The target is Immunity protein 22 from Acinetobacter.

Target sequence: MQKNDYVSIWGGVLDSHDSLNSYTFNDYSWDGEFVGSSFSKEFEIDFVDDDFIEKDFHNLTSNFEIILDGFSYSDKIKEEIALKGFRLPFPINSIILIYNYSYELDKTTENFTFLCAVPYK

Starting binder sequence: MSLREKLIAVLEAIIGAHEGRVLESSDPEVSRVVERFLREGDTRDVRKLAQRAILDAETEEDRERYSRVRDVLEQRISPEFYAALRARLEELRQ

Backbone model:
Amino acid sequence: MQKNDYVSIWGGVLDSHDSLNSYTFNDYSWDGEFVGSSFSKEFEIDFVDDDFIEKDFHNLTSNFEIILDGFSYSDKIKEEIALKGFRLPFPINSIILIYNYSYELDKTTENFTFLCAVPYK
Amino acid sequence: MSLREKLIAVLEAIIGAHEGRVLESSDPEVSRVVERFLREGDTRDVRKLAQRAILDAETEEDRERYSRVRDVLEQRISPEFYAALRARLEELRQ
């Protein structure tokens, strides 16, 4: 659900940067209604603002601090993840952030997992 | 430097390098982002900077300008990439 000052984080393993872009590409109908992406459909997200999505394809790693380097508000996000005691359950090479959104399901698909939602401000 | 100023400086430097110019910056983040782009040929750090600008934008018009920059940065690097990036840089300067 939309929630100011929260960021929701997903992680997974994909083949390439192009695969991540395709996975997250949001379609719209001819009259402008949100249709969504493979990502949004798999995680049952009814709407996401493209401007609030940040994503990255990187080398496979379990080091969450390295993955989050350079992301918007990375210092606060890392601090909040540490306070939760959250650790990556497996190495990932793809990460998706949705800002101003708090995902409430505990869901894993074949290639992607909801990791956590934390304050970023 | 503001995020807007950093994004502009990075875009100027990477476009300038493509055109055979060397543009240096005293800002450590700008220098690091430009160096990595030129060394590795990927847009990762530039995309992250653009996303920070989007989230911190004070006006909807500025947010839209930064979003268009991010959209170009998602494309493969090519002559068309540099042409599109230059157009987005000119929009930012206004």

Every structure, contact and binding outcome described here was computed from predicted models, and nothing was measured in a laboratory.

The first design carried L55F, in the third helix of the binder. It was predicted to impair binding compared with the parent sequence, meaning the best sequence so far, which here was the starting one. Leu55 had nestled against the target's Phe52, Tyr73 and Tyr99, a largely aromatic surface. With phenylalanine there, the model no longer gave a reliable placement of the binder. Phenylalanine is also nonpolar, so its larger size is the likelier problem. The parent sequence was kept.

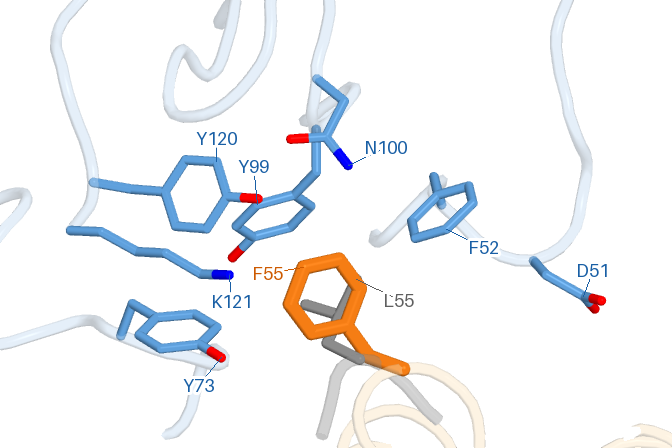
L55F, with the old side chain in gray, the new one in orange and the target's residues, including Phe52, Tyr73 and Tyr99, in blue. These views use one predicted model apiece and draw its polar contacts as dashes; some don't hold up in repeat predictions, and the text doesn't count them.

The next design carried D71A, in the fourth helix. Predicted affinity was much higher, and this became the new parent sequence. Neither aspartate nor alanine held a lasting contact with the target, so any benefit had to be indirect. Binder Lys48 gained a salt bridge with target Glu54 and Arg44 gained a hydrogen bond to the backbone of target Asp69, while Arg70 lost its salt bridge with target Asp51. The target's surface here is rich in acids, so removing a negative charge from the binder may have eased repulsion, though the contacts alone do not account for so large a gain.

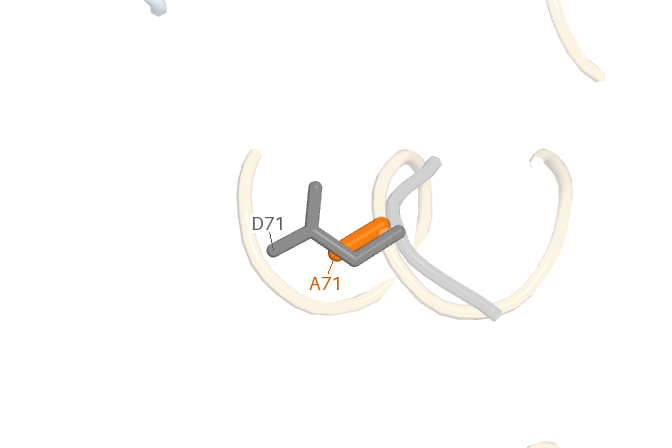
D71A, where no target residue is close enough to be drawn.

R44F followed, in the third helix, and the modelled interface deteriorated badly. Arg44 had formed a salt bridge with target Asp56 and a hydrogen bond to the backbone of target Asp69. Phenylalanine can make neither interaction with its side chain, and the prediction lost any dependable binding arrangement. The loss of a positive charge beside an acid is a plausible reason. The parent sequence still carried only D71A.

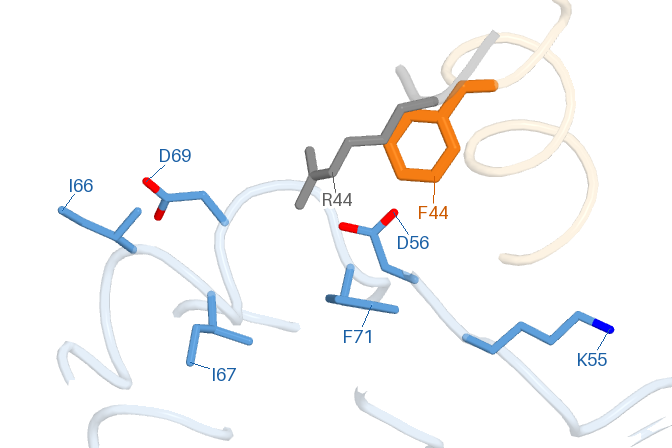
R44F, shown with target residues including Lys55, Asp56 and Asp69.

E74N, in the fourth helix, came next and gave lower predicted affinity. Glu74 had made only glancing contact with target Asn21 and Lys55, and asparagine made none that lasted. Elsewhere, the backbone of binder Lys48 gained a hydrogen bond to target Ser72, and binder Asp56 gained a salt bridge with target Lys121, yet neither rescued the design. Losing a negative charge near target Lys55 may have contributed. The parent sequence was unchanged.

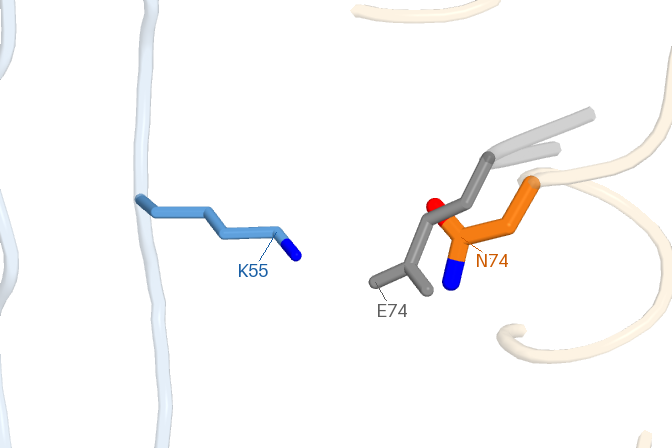
E74N, shown with target Lys55.

In the next design the replacement was I54V, in the third helix, and it was predicted to impair binding severely. Both isoleucine and valine rested against target Asp51, so the main contact survived. Binder Lys48, however, lost a hydrogen bond to the backbone of target Lys55. Valine is slightly smaller and may fill the space less well, but the listed contacts do not explain a drop of this size. The design was not carried forward.

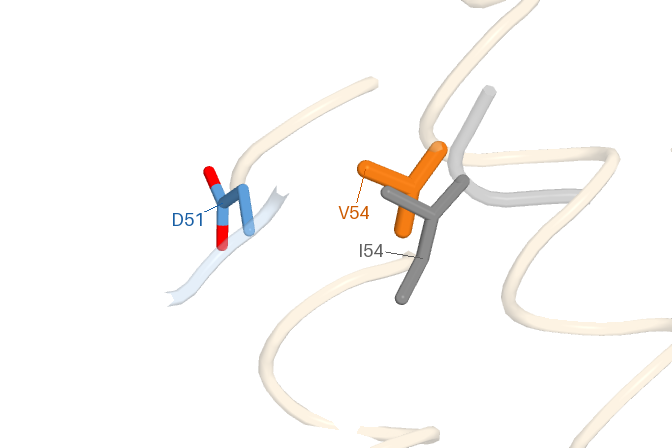
I54V, shown with target Asp51.

R47V changed another position in the third helix, and predicted affinity was lower. Arg47 had lightly touched target His17, Lys55 and Asp56; valine kept none of these contacts. Its neighbor Arg44 turned away from target Asp56 and Asp69 towards His17 and the backbone of Phe57, while binder Lys48 took up a salt bridge with target Asp56. Valine's shorter, uncharged side chain probably could not do arginine's job. The parent sequence stayed in place.

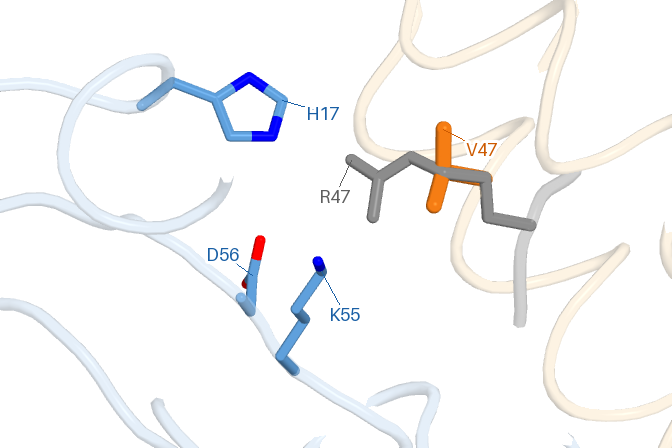
R47V, shown with target His17, Lys55 and Asp56.

Then came D56S, still in the third helix, with essentially no change in predicted affinity. Binder Asp56 had formed a hydrogen bond to target Tyr73, whereas serine only grazed that tyrosine. Serine is shorter and uncharged, yet the loss cost almost nothing, which suggests that this hydrogen bond contributed little to the prediction. With no gain to carry forward, the parent sequence remained the same.

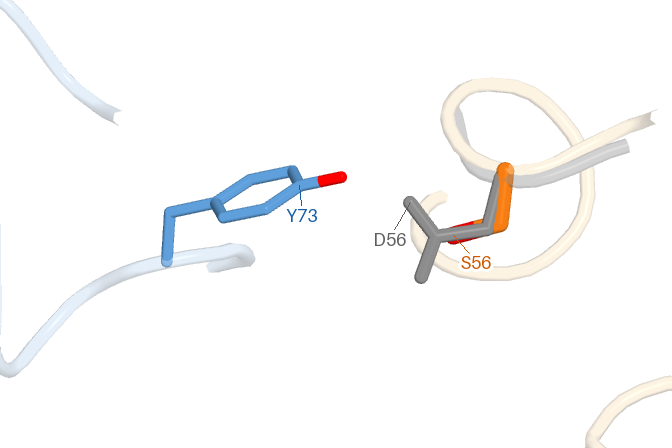
D56S, shown with target Tyr73.

L55R returned to the leucine that faces target Phe52, Tyr73 and Tyr99, and the modelled interface deteriorated sharply. No trustworthy arrangement of the two proteins emerged. Arginine is both larger than leucine and charged, so it was probably a poor match for a place where a compact nonpolar side chain had sat among aromatic rings. The parent sequence did not change.

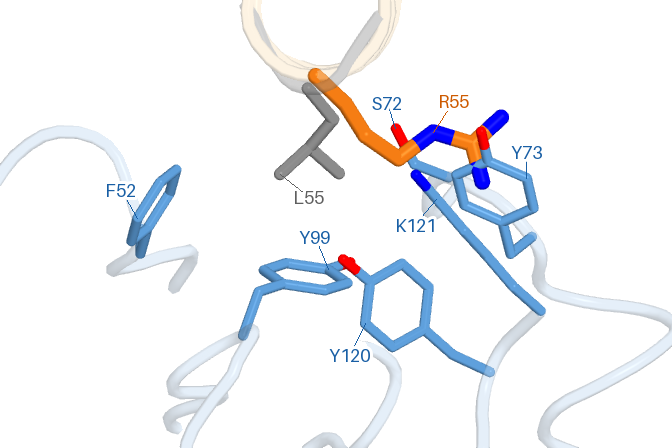
L55R, laid onto the pose of the parent sequence, with target residues including Phe52, Tyr73 and Tyr99.

Q51K, one helical turn before Leu55, was predicted to impair binding strongly. Gln51 had formed a hydrogen bond to the backbone of target Asp51 and lain against target Glu54. Lysine left the model without a convincing binding arrangement. That is surprising on charge alone, since a positive side chain might be expected to suit these acids; the contacts offer no clear reason. The parent sequence was retained.

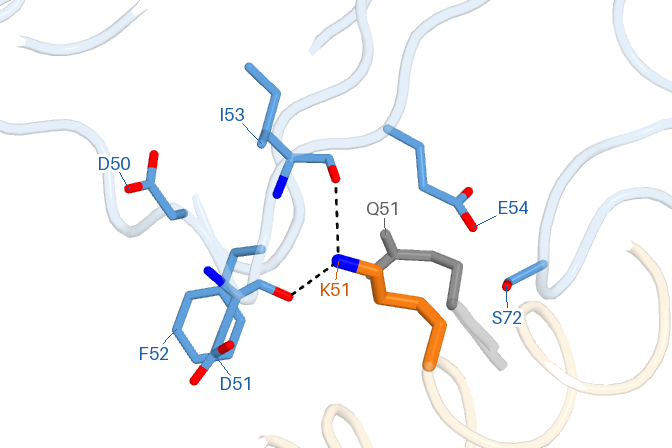
Q51K, shown with target residues including Asp51 and Glu54.

E74K revisited the fourth-helix glutamate, and predicted affinity was again lower. The light contacts with target Asn21 and Lys55 disappeared. Binder Arg44 also lost its contact with target Asp56 and its hydrogen bond to the backbone of Asp69, although its salt bridge with Asp56 was not among the losses. Lysine placed a positive charge near target Lys55, where repulsion is a reasonable suspicion. The parent sequence stayed as before.

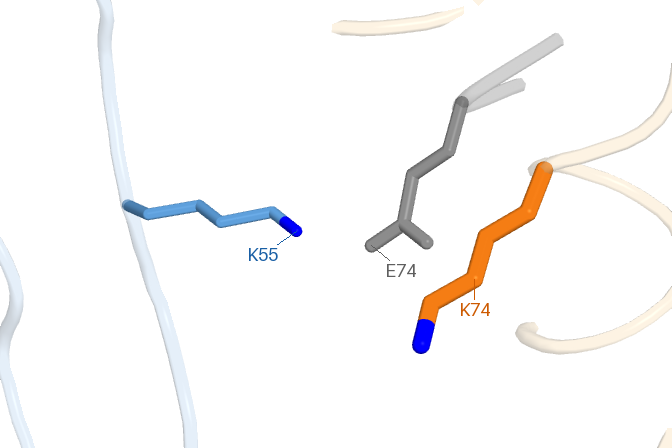
E74K, shown with target Lys55.

R63A, in the fourth helix, was also predicted to weaken binding. Arg63 had formed salt bridges with target Asp49 and Asp51; alanine kept only a slight contact with Asp51. The binder settled differently on the target, and Arg44 lost its interactions with target Asp56 and Asp69. New contacts from Arg52 to target Tyr73 and from binder Asp56 to target Lys121 did not make up the difference. Losing a positive charge opposite two acids is the simplest explanation. The parent sequence was kept.

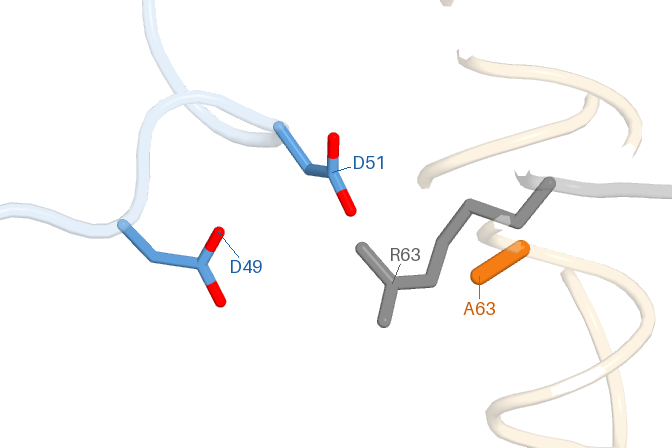
R63A, shown with target Asp49 and Asp51.

Q51V put valine where glutamine had sat in the third helix, and the predicted affinity rose greatly, making this the new parent sequence. Valine gave up the hydrogen bond to the backbone of target Asp51 but still rested against target Glu54. Around it, binder Arg36 gained a salt bridge with target Asp56, and Arg44 moved to target His17. Lys48 lost its salt bridge with Glu54. Valine's compact, nonpolar character may suit this spot better than a longer polar side chain, but the rearrangement makes the cause uncertain.

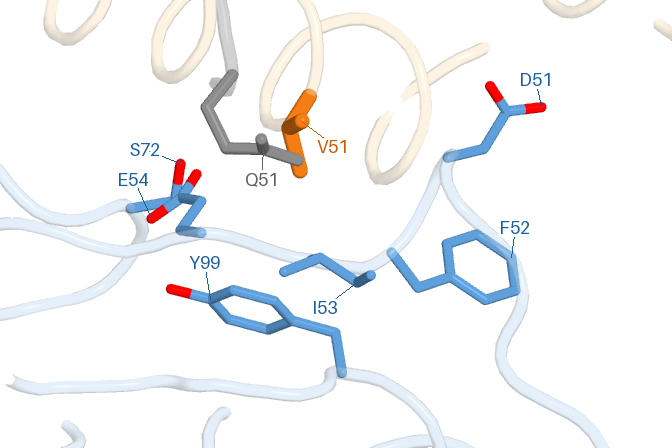
Q51V, shown with target residues including Asp51, Phe52 and Glu54.

L55R was then tested in this new parent sequence, and it was again predicted to impair binding severely. Leu55 had kept its contacts with target Phe52, Tyr73 and Tyr99, and arginine once more left no reliable binding arrangement. Valine at position 51 had not made the site tolerant of a long, charged side chain at position 55. The parent sequence held.

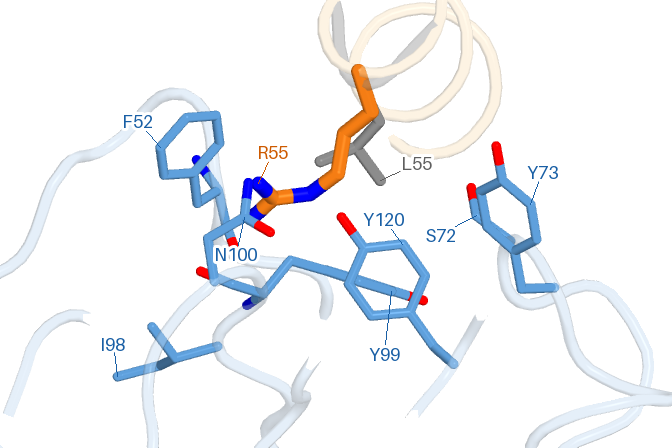
L55R in the later parent sequence, laid onto that parent's pose, with target residues including Phe52, Tyr73 and Tyr99.

R36T, in the second helix, brought a large drop in predicted affinity. Arg36 had formed a salt bridge with target Asp56, and threonine made no lasting contact. Arg44 also lost its hydrogen bond to target His17. Binder Asp45 no longer sat near the like-charged target Asp56, but that apparent relief did not compensate. Threonine is short and uncharged, so it could not replace the salt bridge. The parent sequence went forward unchanged.

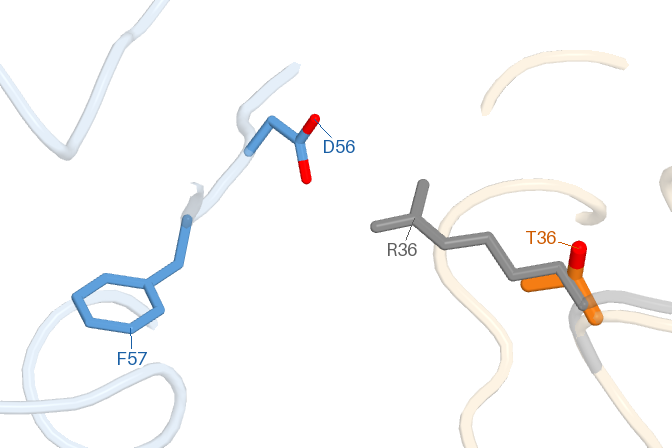
R36T, shown with target Asp56 and Phe57.

K48H, in the third helix, made the modelled interface much worse. Lys48 had formed a salt bridge with target Asp56, lain against target Glu54, Asp56 and Phe71, and used its backbone to hydrogen-bond with Ser72. Histidine formed a hydrogen bond to Glu54 and touched Gly70 and Phe71, but lost the link to Asp56. Arg36 lost its salt bridge with Asp56 too. Histidine is usually less positively charged than lysine near neutral pH, which may explain part of the decline. The parent sequence remained in use.

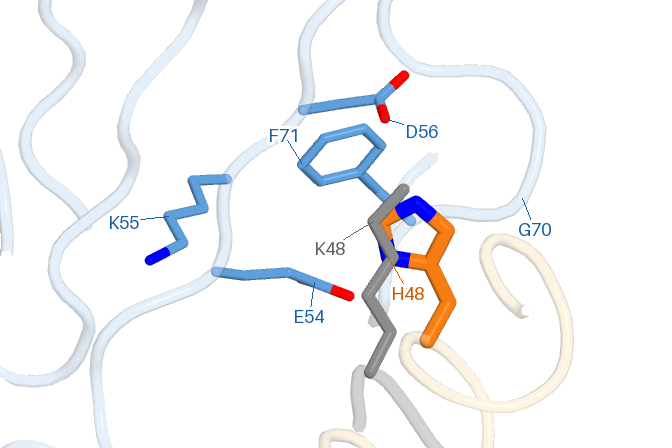
K48H, shown with target Glu54, Lys55, Asp56, Gly70 and Phe71.

K48G, at the same position, was likewise predicted to impair binding, though the drop was less severe. Glycine kept the backbone hydrogen bond to target Ser72 but had no side chain to reach target Glu54, Asp56 or Phe71. The binder shifted, and Arg36 exchanged its salt bridge with target Asp56 for one with Asp69. Loss of lysine's charge is a likely contributor, although the contacts do not show why glycine fared better than histidine. The parent sequence was again retained.

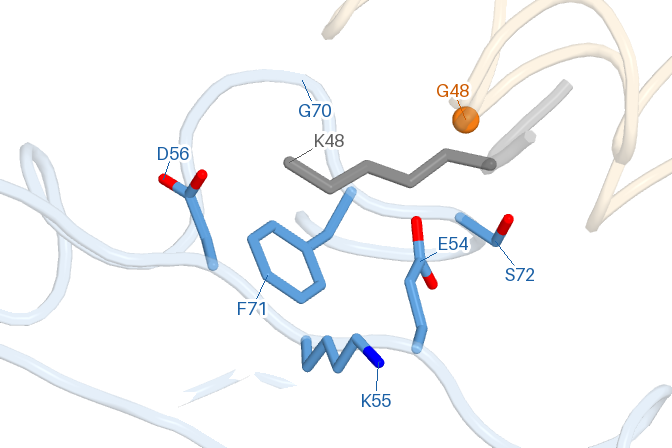
K48G, shown with target residues including Glu54, Asp56, Phe71 and Ser72.

L55W tried the largest aromatic side chain at position 55, and predicted affinity fell steeply. As with the other replacements here, the model gave no dependable placement against the target. Tryptophan is nonpolar for the most part, but much bulkier than leucine, so crowding near target Phe52, Tyr73 and Tyr99 is a fair inference. The parent sequence was untouched.

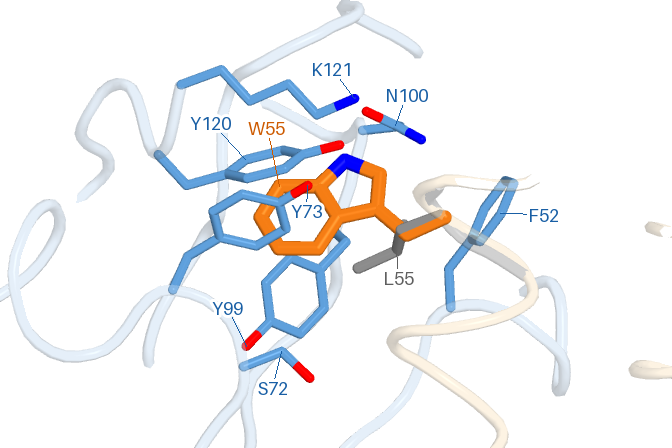
L55W, laid onto the pose of the parent sequence, with target residues including Phe52, Tyr73 and Tyr99.

R47F, in the third helix, was predicted to impair binding badly. In this parent sequence, Arg47 formed hydrogen bonds to the backbone of target Asp50 and Ile53. Phenylalanine only brushed Glu54, and its nonpolar side chain could not replace those bonds. Arg36 lost its salt bridge with target Asp56, and Arg44 lost its contacts with His17. New interactions from Lys48, Asp56 and Arg70 of the binder did not offset the damage. The design was set aside.

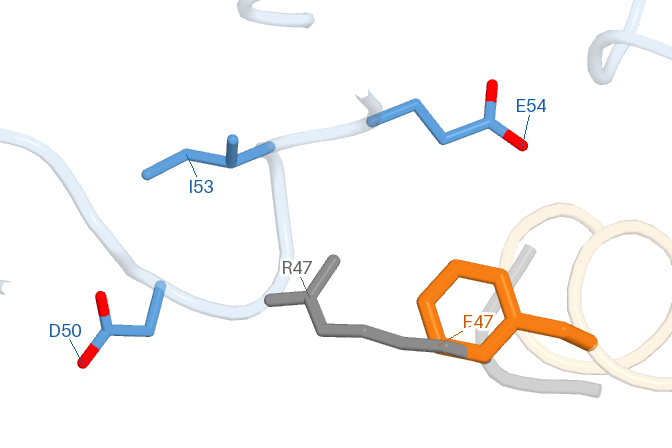
R47F, shown with target Asp50, Ile53 and Glu54.

R44F was tested again, now in the parent sequence carrying D71A and Q51V. It was predicted to improve binding and became the new parent sequence. Arg44 had interacted with target His17, Asp56 and the backbone of Phe57. Phenylalanine gave up the polar bonds but spread over His17, Leu20, Asn21, Lys55, Asp56 and Phe57. Arg36 and Lys48 still formed salt bridges with target Asp56, which may be why losing the charge at position 44 was now tolerable. The same replacement had failed in the prediction before Q51V was present, so its benefit appears to depend on context.

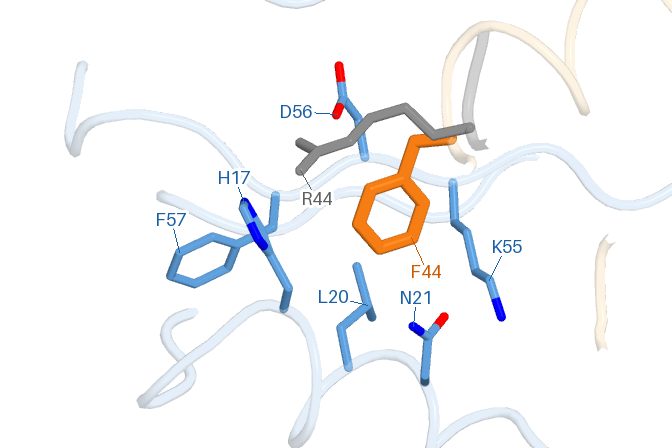
R44F in the later parent sequence, shown with target His17, Leu20, Asn21, Lys55, Asp56 and Phe57.

That was the last design, and it was the best overall, with D71A + Q51V + R44F. Its predicted affinity was far higher than that of the starting sequence.

Final binder sequence: MSLREKLIAVLEAIIGAHEGRVLESSDPEVSRVVERFLREGDTFDVRKLAVRAILDAETEEDRERYSRVRAVLEQRISPEFYAALRARLEELRQ

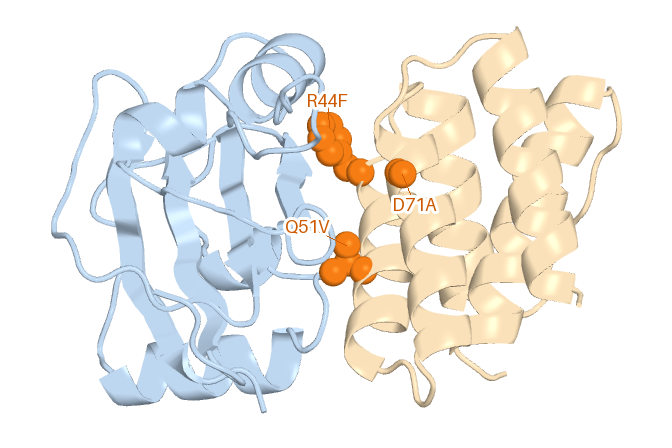
The whole final complex, with the target in pale blue, the binder in pale orange and the side chains that differ from the start as orange spheres.

Taken together, the predictions favor a binder that meets this acidic surface with well-placed positive charges and a few closely fitted nonpolar side chains. Position 55 is the strictest: keep leucine against target Phe52, Tyr73 and Tyr99, and avoid phenylalanine, tryptophan and arginine. Position 54 favors isoleucine over even the similar valine.

Arginine is favored at position 36 to pair with target Asp56, at 47 to reach the target's backbone, and at 63 to face Asp49 and Asp51. Lysine is favored at 48, where both histidine and glycine did worse. Position 74 favors glutamate near target Lys55, while the negative charge at 71 is better removed. Position 51 favors valine over glutamine, and lysine should be avoided there, although the reason remains unclear.

Position 44 calls for the most care. Phenylalanine is favored there only alongside Q51V, with D71A also present; without Q51V, arginine was the better choice. Position 56 is forgiving, since aspartate and serine fared about equally. The broader lesson is to preserve the charged contacts and the snug fit around Leu55, and to retest a failed replacement when its surroundings change.